The target is a DUF1801 domain-containing protein from Maritalea.

Target sequence: MSVVQTLILKIKAKTHLSDIIDQKIGEYQTAHRDVLCQLRALIHQVGANTAGCGQIVEALKWNQISFLTQKPKSGTTIRFDKNSSGTISLYVNCNTSLIERFRHHYPKDFTYIGTREVVLPADLSVVKTELAHMIAMALTYHQNKRNQI

Starting antibody Fv, with each chain numbered sequentially: VH: DVQLQESGPSLVKPSQTLSLTCSVTGDSIADFQWSWIRKFPGNRLEYMGYVDFLGRAVYNPSLKSRISITRDTSKNQYYLDLNSVTTEDTATYYCANGALNYWGQGTLVTVSA VL: DIVLTQSPATLSVTPGNSVSLSCRASQSVGSNLHWYQQKSHESPRLLIKAADTLMSGIPSRFSGSGSGTDFTLSINSVETEDFGMYFCQQYSNNSYTFGGGTKLEIK

In silico complex, binder last:
């Protein structure tokens, strides 16, 4: 493999991570794209402002836009995708207590389906504060099991 | 983009309540956790507590029941009340976000008769 | 409470030389440790998040390492703007605590 071919592969690898999420968002209808972009921005903002939160890593998990934490692995994976109601849902690992905790704090602000899904409204501005809190809980899920502060 | 600024009296008499305001610009305080920290003469830092997304406060146990941290989301402000102060409460008081990566300028409060 | 012990209390260095600052915790904090710089008449500035993650806008001559109970802040080729106080802070359990600080001063 030539030096030029190696450099091209390194550029594609770096571009692949960022462009894959941008490209995946672009596959959605315009209204969903706007919501997904707002959610992506909110996740990074909450992570940067929440004590104990690890580095946010973007990925595709089973073709769904996903957000993980590392250094430390402070929380559980958050995923977003369209749902059957025509909006976007937030998904968390079903083996966590997060949906139960979300329902406890926000029993009337969202529709919760099973143990992993929160149905989001089309206009996120009406629930931004509640959603920011839920994101913070997910991003620090493992950290919070060890801390009471 | 988030900016914090402390305000309040620079001099408080012993046994009185120290009351400070933190004014936040750049984001809504409803969306994050917000902290108070103080720095004593001699450069010792003490974390005092925070107010959370629900307006609930968590306090440093060393301050016991003397401390109250509250907020007013309509004014985008949060507050520190420290009761029954002594000269040992003389310090520079800082407001900061929950992750402690945005700090106010700090305000020196002197407790003396 | 978790006690953070920083050493040395004062470190005198000639600009251009490299230094290491130590922070030791009385019990494990995992990677839940931050490093702050505070220059005279300024507010504390977060340098290193989560033991080893350099904050945006912080020069690459700063680095952090360690986990559990032993942590190090390293400054390669100290510059005159680096003089001031350095604090570690833990956020692992029931309370957030700060170390006593290390003063970095010109030799």
């Amino acid at each position: 493999m030539s030096v030029v071919q190696t450099l091209i592969l390194k550029i594609k690898a770096k571009t692949h991570l960022s462009d894959i999420i941008d490209q995946k968002i672009g596959e959605y209808q315009t209204a969903h794209r706007d919501v997904l972009c707002q959610l992506r921005a909110l996740i990074h903002q909450v992570g940067a402002n929440t004590a104990g939160c690890g580095q946010i890593v973007e990925a595709l998990k089973w073709n769904q836009i996903s957000f993980l934490t590392q250094k430390p692995k402070s929380g559980t994976t958050i995923r977003f995708d369209k749902n059957s109601s025509g909006t976007i849902s937030l998904y968390v690992n079903c083996n966590t207590s997060l949906i139960e905790r979300f329902r406890h704090h926000y029993p009337k602000d969202f529709t919760y389906i099973g143990t992993r899904e929160v149905v989001l409204p089309a206009d996120l501005s009406v629930v931004k504060t509640e959603l920011a809190h839920m994101i913070a809980m997910a991003l620090t899920y493992h950290q919070n099991k060890r801390n009471q502060i | 983009d988030v900016q914090l600024q402390e305000s309040g009296p620079s001099l408080v008499k012993p046994s009185q309540t120290l009351s400070l305001t933190c004014s936040v610009t750049g984001d809504s305080i409803a969306d994050f956790q917000w902290s108070w920290i103080r720095k004593f003469p001699g450069n010792r830092l003490e974390y005092m507590g925070y107010v959370d997304f629900l307006g609930r406060a968590v306090y440093n146990p060393s301050l016991k029941s003397r401390i109250s941290i509250t907020r007013d989301t309509s004014k985008n402000q949060y507050y520190l009340d420290l009761n029954s102060v002594t000269t040992e409460d003389t310090a520079t008081y800082y407001c900061a976000n929950g992750a402690l990566n945005y700090w106010g300028q700090g305000t020196l409060v002197t407790v003396s008769a | 409470d978790i006690v953070l012990t920083q050493s040395p209390a004062t470190l005198s260095v000639t600009p251009g030389n490299s230094v290491s600052l130590s922070c030791r915790a009385s019990q494990s904090v995992g990677s839940n440790l931050h490093w702050y710089q505070q220059k005279s008449h300024e507010s504390p500035r977060l340098l290193i998040k989560a033991a080893d993650t350099l904050m945006s806008g912080i020069p690459s001559r700063f680095s952090g390492s360690g986990s559990g109970t032993d942590f190090t802040l390293s400054i390669n080729s100290v510059e005159t703007e680096d003089f001031g106080m350095y604090f570690c802070q833990q956020y692992s359990n029931n309370s957030y605590t700060f170390g006593g600080g290390t003063k970095l001063e010109i030799k």

All structures and effects described here come from a computational model, not from measurement, and real binding may differ.

The first variant puts leucine in place of heavy-chain Phe53, in CDR-H2, and is expected to be a much weaker binder. The phenylalanine lies against Ala132, His133 and Ala136 on a target helix. Leucine is also hydrophobic, but the model cannot confidently place this variant on the target. Alanines leave a helix face shallow, and a broad, flat ring probably covers it better than a branched side chain.

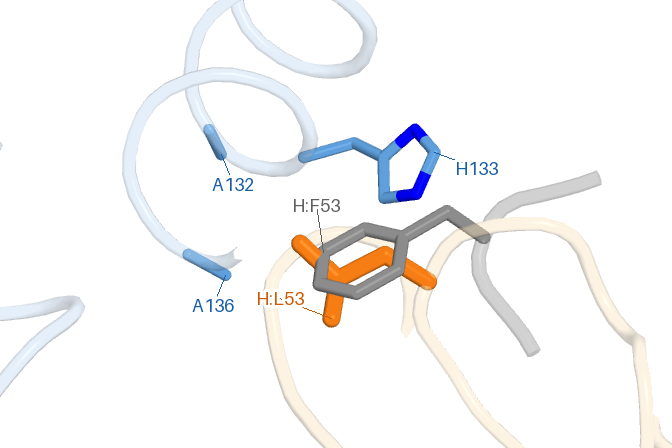
Leucine (orange) in place of heavy-chain Phe53 (gray), with the target's Ala132, His133 and Ala136 in blue. These views use one predicted model apiece and draw its polar contacts as dashes; the discussion ignores those that don't recur across predictions.

Glutamate in place of heavy-chain Asp27, in CDR-H1, is predicted to weaken binding. The aspartate forms a hydrogen bond with the target's Gln45, while the variant has no reliable docked structure. Since the charge is unchanged, the extra length and flexibility may be the problem.

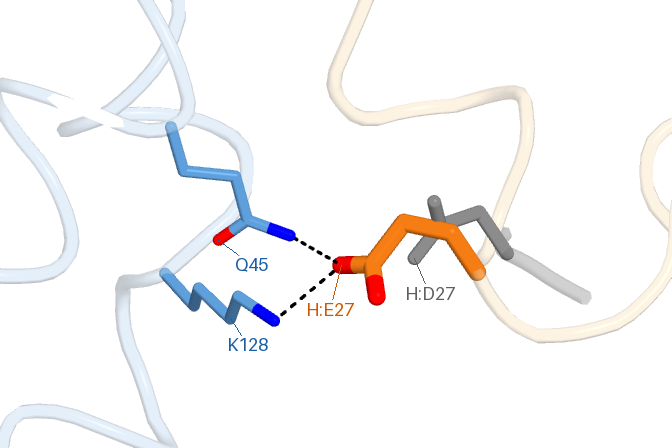
Glutamate in place of heavy-chain Asp27, near the target's Gln45 and Lys128.

With glycine in place of light-chain Asn94, in CDR-L3, predicted binding is much stronger. The asparagine only grazes the target's Ile149, and glycine makes no lasting contact, so the explanation probably lies elsewhere. Heavy-chain Gln33 gains a hydrogen bond to the backbone of target Ala51, while light-chain Ala50 packs against target Lys71 and light-chain Asp52 forms a salt bridge with it. Meanwhile, heavy-chain Leu54, Val58 and Ala99 lose touch with the target's Tyr106, Ile149 and Thr50, respectively. Glycine's small size and backbone freedom may let the antibody settle differently. This variant becomes the parent sequence.

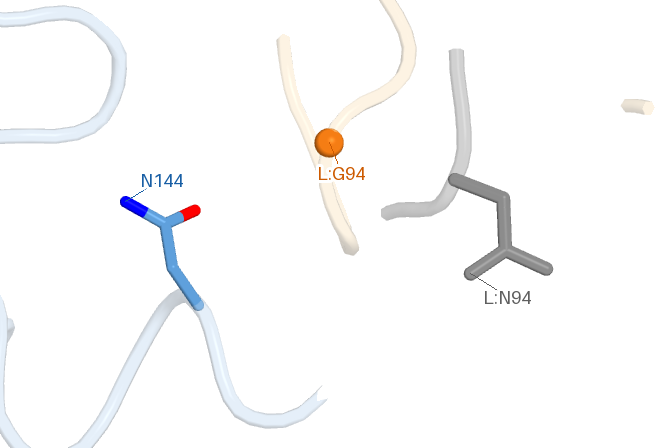
Glycine in place of light-chain Asn94, near the target's Asn144, with the old binder laid onto the new pose.

Aspartate in place of heavy-chain Ala99, in CDR-H3, brings a large predicted loss. Alanine's methyl group rests on the target's Asn49, and with aspartate no convincing complex emerges. A charge may be costly here, because it has to shed water to enter a close-fitting site.

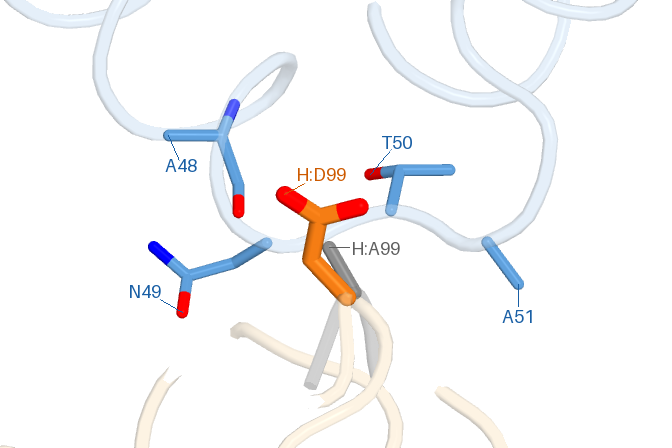
Aspartate in place of heavy-chain Ala99, with the target's Ala48, Asn49, Thr50 and Ala51.

A variant with serine in place of heavy-chain Phe53 is expected to be a weaker binder. Serine merely brushes the target's Thr129 and His133, giving up the ring's packing on Ala132, His133 and Ala136. Both replacements suggest that the ring matters, though the contacts do not explain why serine costs less than leucine.

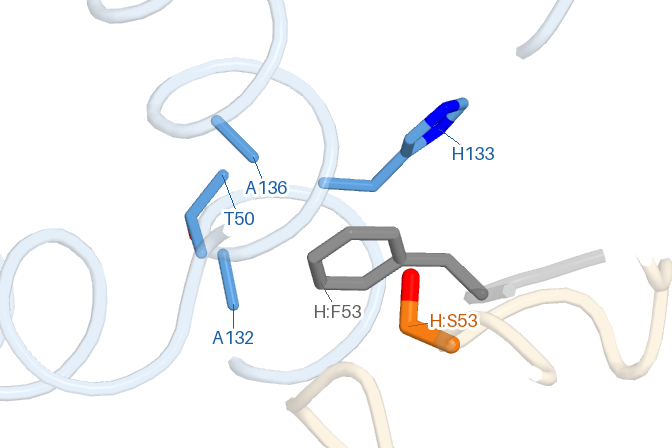
Serine in place of heavy-chain Phe53, with the target's Thr50, Ala132, His133 and Ala136.

Predicted binding is weaker with valine in place of light-chain Tyr96, in CDR-L3. Tyrosine packs against Ala51 in a target loop, which valine seems too short to reach. The hydrogen bond from heavy-chain Gln33 to the backbone of that alanine also disappears, so the ring may help hold the loop in position.

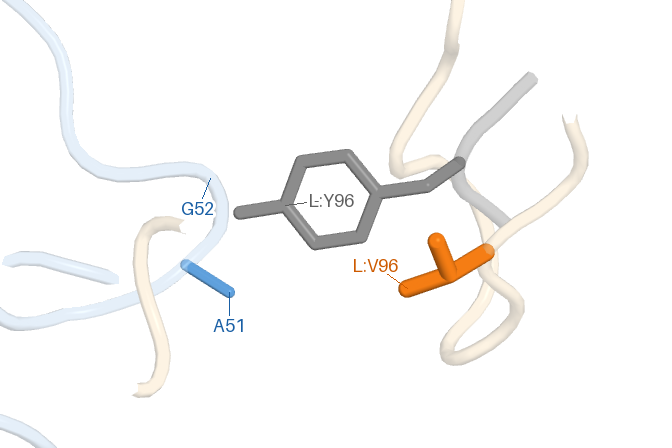
Valine in place of light-chain Tyr96, beside the target's Ala51 and Gly52.

Tyrosine in place of heavy-chain Asn97, in CDR-H3, is predicted to weaken binding greatly. The asparagine both packs against the target's Asn49 and hydrogen-bonds to it. With tyrosine, the model finds no dependable way to dock the antibody. A large ring probably cannot fit where a compact amide meets its partner.

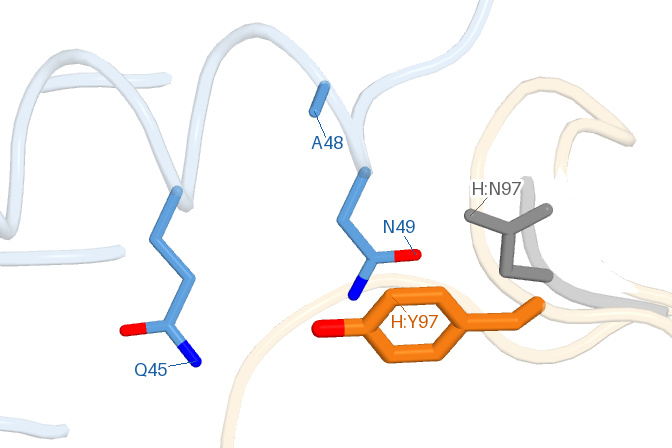
Tyrosine in place of heavy-chain Asn97, with the target's Gln45, Ala48 and Asn49.

Asparagine in place of heavy-chain Asp31, in CDR-H1, gives a predicted gain. The aspartate packs against the target's Lys128 and Thr129, with a salt bridge to the first and a hydrogen bond to the second. Asparagine keeps only the hydrogen bond, and heavy-chain Leu54 gains contact with target His105. An exposed salt bridge can be worth little, and a neutral amide may satisfy the threonine at a lower cost in lost water contacts. The mutation joins light-chain Gly94 in the parent sequence.

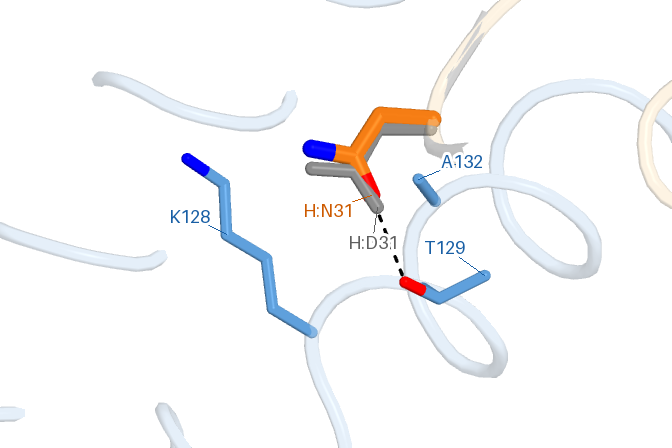
Asparagine in place of heavy-chain Asp31, with the target's Lys128, Thr129 and Ala132.

Threonine in place of light-chain Ser95, in CDR-L3, leaves predicted binding about the same. Neither residue makes steady contact with the target, so the added methyl group likely has little to act on. The parent sequence keeps serine.

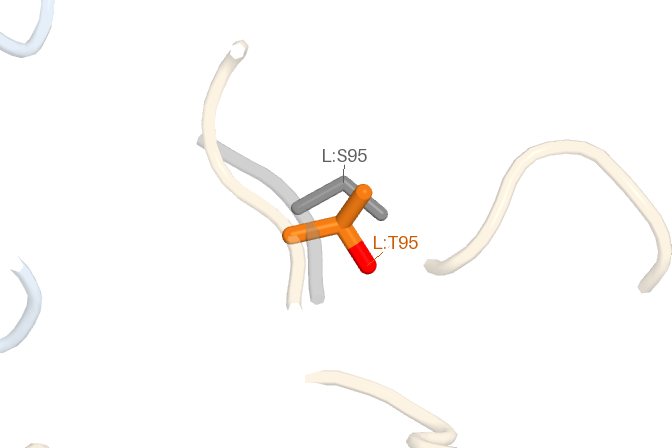
Threonine in place of light-chain Ser95, with no target residue close enough to be drawn.

With tryptophan in place of light-chain Ala50, in CDR-L2, predicted binding is essentially unchanged. Alanine touches only the target's Lys71, whereas tryptophan also covers Gly54 and Gln55 and hydrogen-bonds to the lysine's backbone. In addition, heavy-chain Gln33 meets target Thr50, and light-chain Ser31 meets Lys71. The cost of accommodating the ring may offset these extra contacts, and the mutation is not kept.

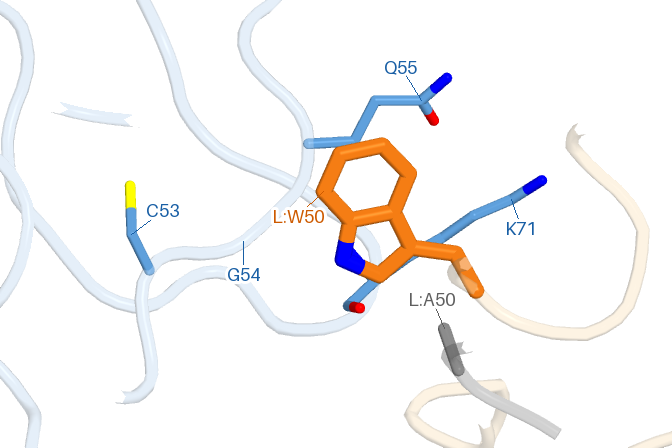
Tryptophan in place of light-chain Ala50, with the target's Cys53, Gly54, Gln55 and Lys71.

Arginine in place of light-chain Tyr91, in CDR-L3, is expected to make a much weaker binder. Tyrosine lies against the target's Ala51 and Gly52. Arginine finds no stable contact, and the antibody shifts on the target. These small loop residues leave their backbone accessible, which probably suits a flat ring better than a flexible, charged chain.

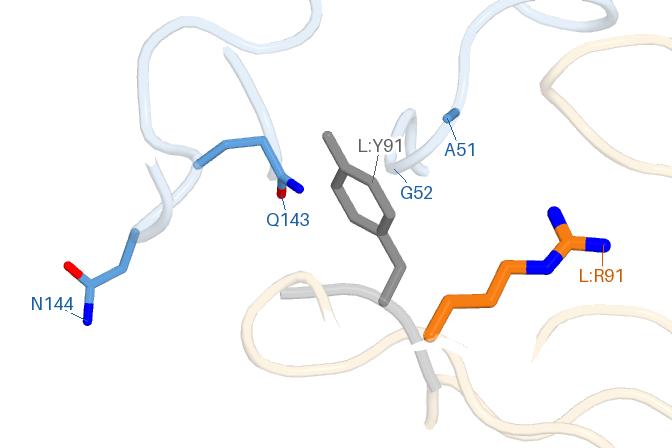
Arginine in place of light-chain Tyr91, with the target's Ala51, Gly52, Gln143 and Asn144.

Threonine in place of heavy-chain Phe32, in CDR-H1, gives a predicted loss. The ring packs against the target's Gln45 and Asn49, one helical turn apart. Threonine trades this for a hydrogen bond to the backbone of Asn49, apparently too little compensation.

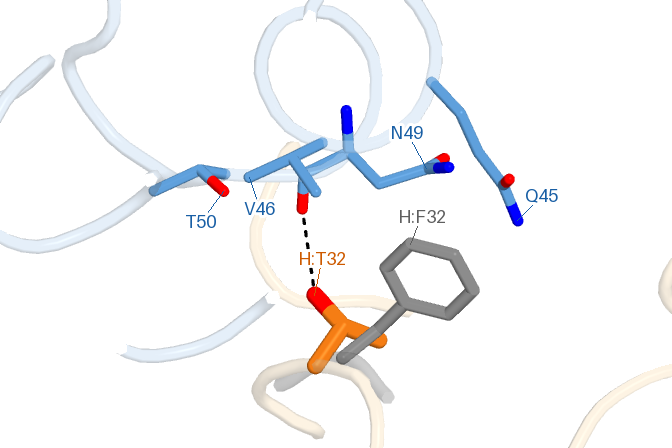
Threonine in place of heavy-chain Phe32, with the target's Gln45, Val46, Asn49 and Thr50.

Leucine in place of heavy-chain Phe32 is predicted to weaken binding. It still packs against the target's Asn49 but misses Gln45, and heavy-chain Leu54 loses its contact with target His105. Together with the threonine result, this suggests that the position needs enough breadth to span both Gln45 and Asn49.

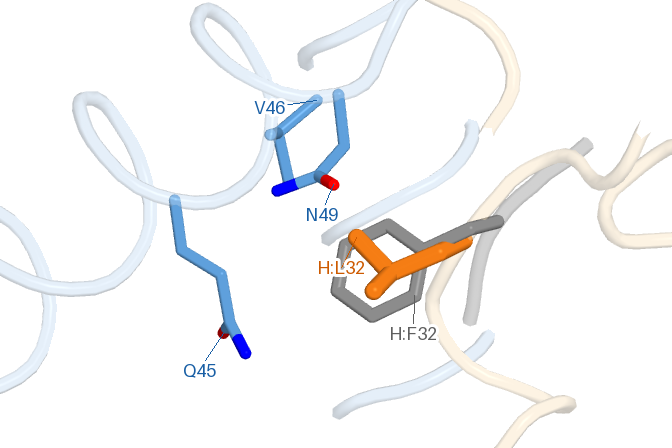
Leucine in place of heavy-chain Phe32, with the target's Gln45, Val46 and Asn49.

For valine in place of light-chain Ala50, predicted binding is weaker. Valine touches the target's Lys71 just as alanine does. Elsewhere, heavy-chain Asp27 gains a salt bridge with target Lys128, and heavy-chain Leu54 leaves His105. These contacts offer no clear explanation. Size alone is unlikely to be the cause, since tryptophan is tolerated, but branching next to the backbone might be.

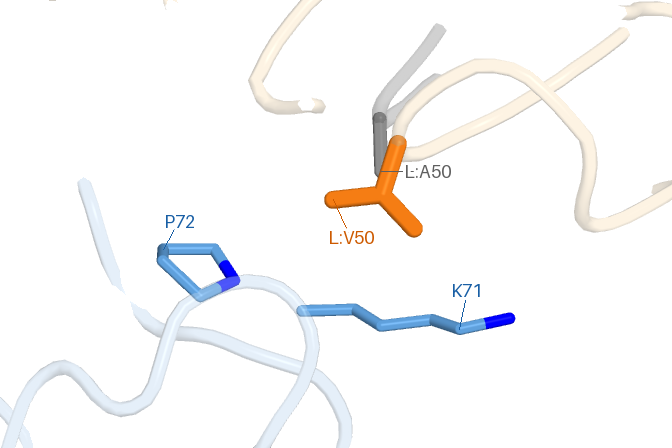
Valine in place of light-chain Ala50, beside the target's Lys71 and Pro72.

Histidine in place of heavy-chain Arg56, in CDR-H2, makes little difference to predicted binding. Arginine only skims the target's His105, Gln148 and Ile149. Histidine has no persistent contact, though heavy-chain Leu54 regains its packing on target Tyr106. The position appears peripheral, and arginine stays.

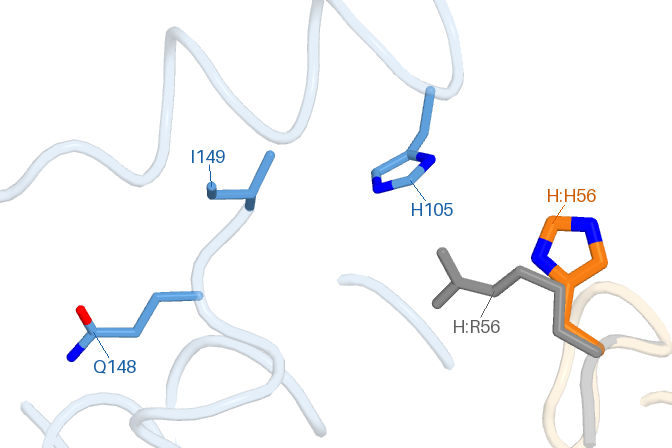
Histidine in place of heavy-chain Arg56, with the target's His105, Gln148 and Ile149.

With lysine in place of heavy-chain Ala99, predicted binding is much weaker. Where alanine touches only the target's Asn49, lysine packs against Ala48, Asn49 and Thr50 and hydrogen-bonds to the backbones of Gly47 and Cys53. Heavy-chain Leu54 also loses contact with target His105. The added contacts may not repay the cost of confining a charge. As both lysine and aspartate fare badly, this site seems to prefer something small and neutral.

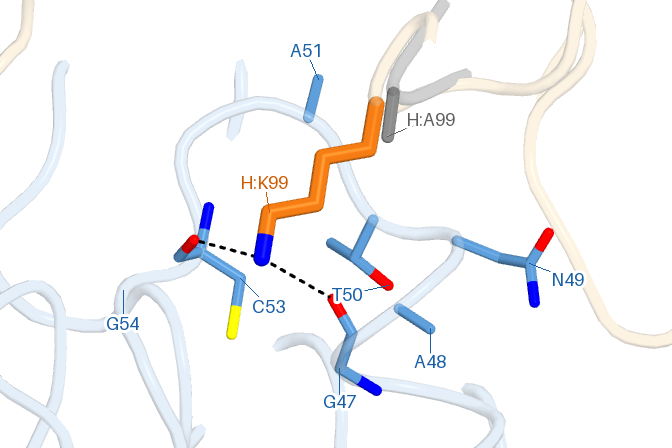
Lysine in place of heavy-chain Ala99, with the target's Gly47 to Ala51, Cys53 and Gly54.

Methionine in place of heavy-chain Asn101, in CDR-H3, is predicted to strengthen binding. Asparagine hydrogen-bonds to the backbone of target Ala48, whereas methionine packs against that residue and heavy-chain Asn97 takes over the backbone bond. The antibody thus seems to add nonpolar contact while keeping the backbone satisfied. Heavy-chain Asp27 also gains a salt bridge with target Lys128, heavy-chain Gln33 packs against Thr50, and heavy-chain Leu54 moves off His105. This mutation is carried forward.

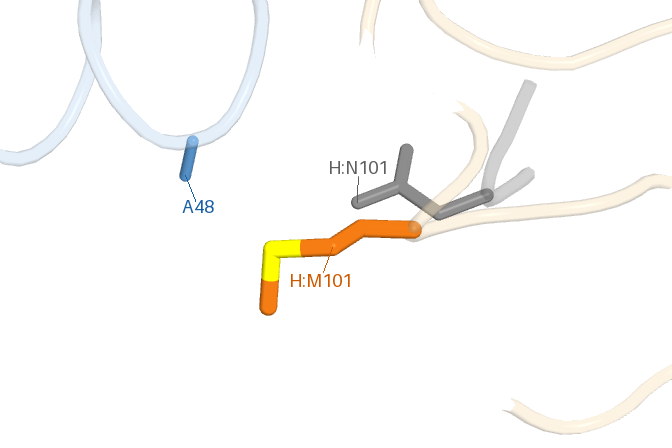
Methionine in place of heavy-chain Asn101, beside the target's Ala48.

The best design combines light-chain Gly94 with heavy-chain Asn31 and Met101. It has a confidently modelled interface and is expected to be a much stronger binder than the starting antibody.

Final sequence: VH: DVQLQESGPSLVKPSQTLSLTCSVTGDSIANFQWSWIRKFPGNRLEYMGYVDFLGRAVYNPSLKSRISITRDTSKNQYYLDLNSVTTEDTATYYCANGALMYWGQGTLVTVSA VL: DIVLTQSPATLSVTPGNSVSLSCRASQSVGSNLHWYQQKSHESPRLLIKAADTLMSGIPSRFSGSGSGTDFTLSINSVETEDFGMYFCQQYSNGSYTFGGGTKLEIK

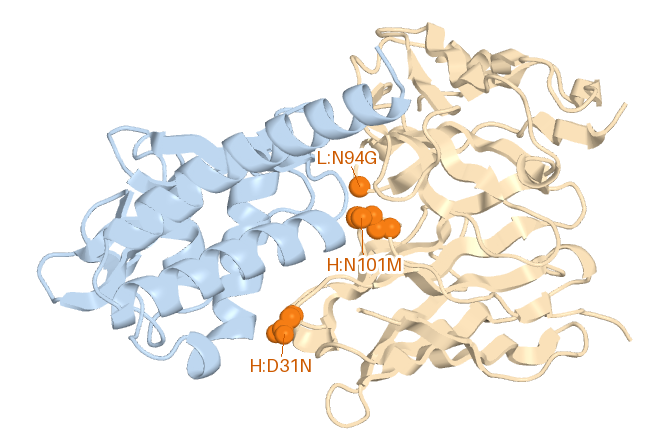
The final complex, with the target in pale blue, the antibody in pale orange and the side chains that differ from the start as orange spheres.

Against this target, the predictions favor aromatic rings on three patches: heavy-chain Phe53 on the helix face at Ala132, His133 and Ala136, heavy-chain Phe32 across Gln45, Val46 and Asn49, and light-chain Tyr91 and Tyr96 on the loop around Ala51. Near the target's Ala48 and Asn49, they favor a compact amide at heavy-chain 97, a small neutral residue at 99 and a nonpolar chain at 101.

Around the target's Lys128 and Thr129, the preferred heavy-chain residues are a short acid at 27 and a neutral hydrogen-bonding partner at 31. In the light chain, glycine at 94 is favored, apparently because it helps Ala50 and Asp52 engage the target's Lys71. The predictions argue against replacing the rings with nonaromatic side chains, putting bulk at heavy-chain 97 or charge at 99, and using valine at light-chain 50. Extra contacts alone do not guarantee a predicted gain.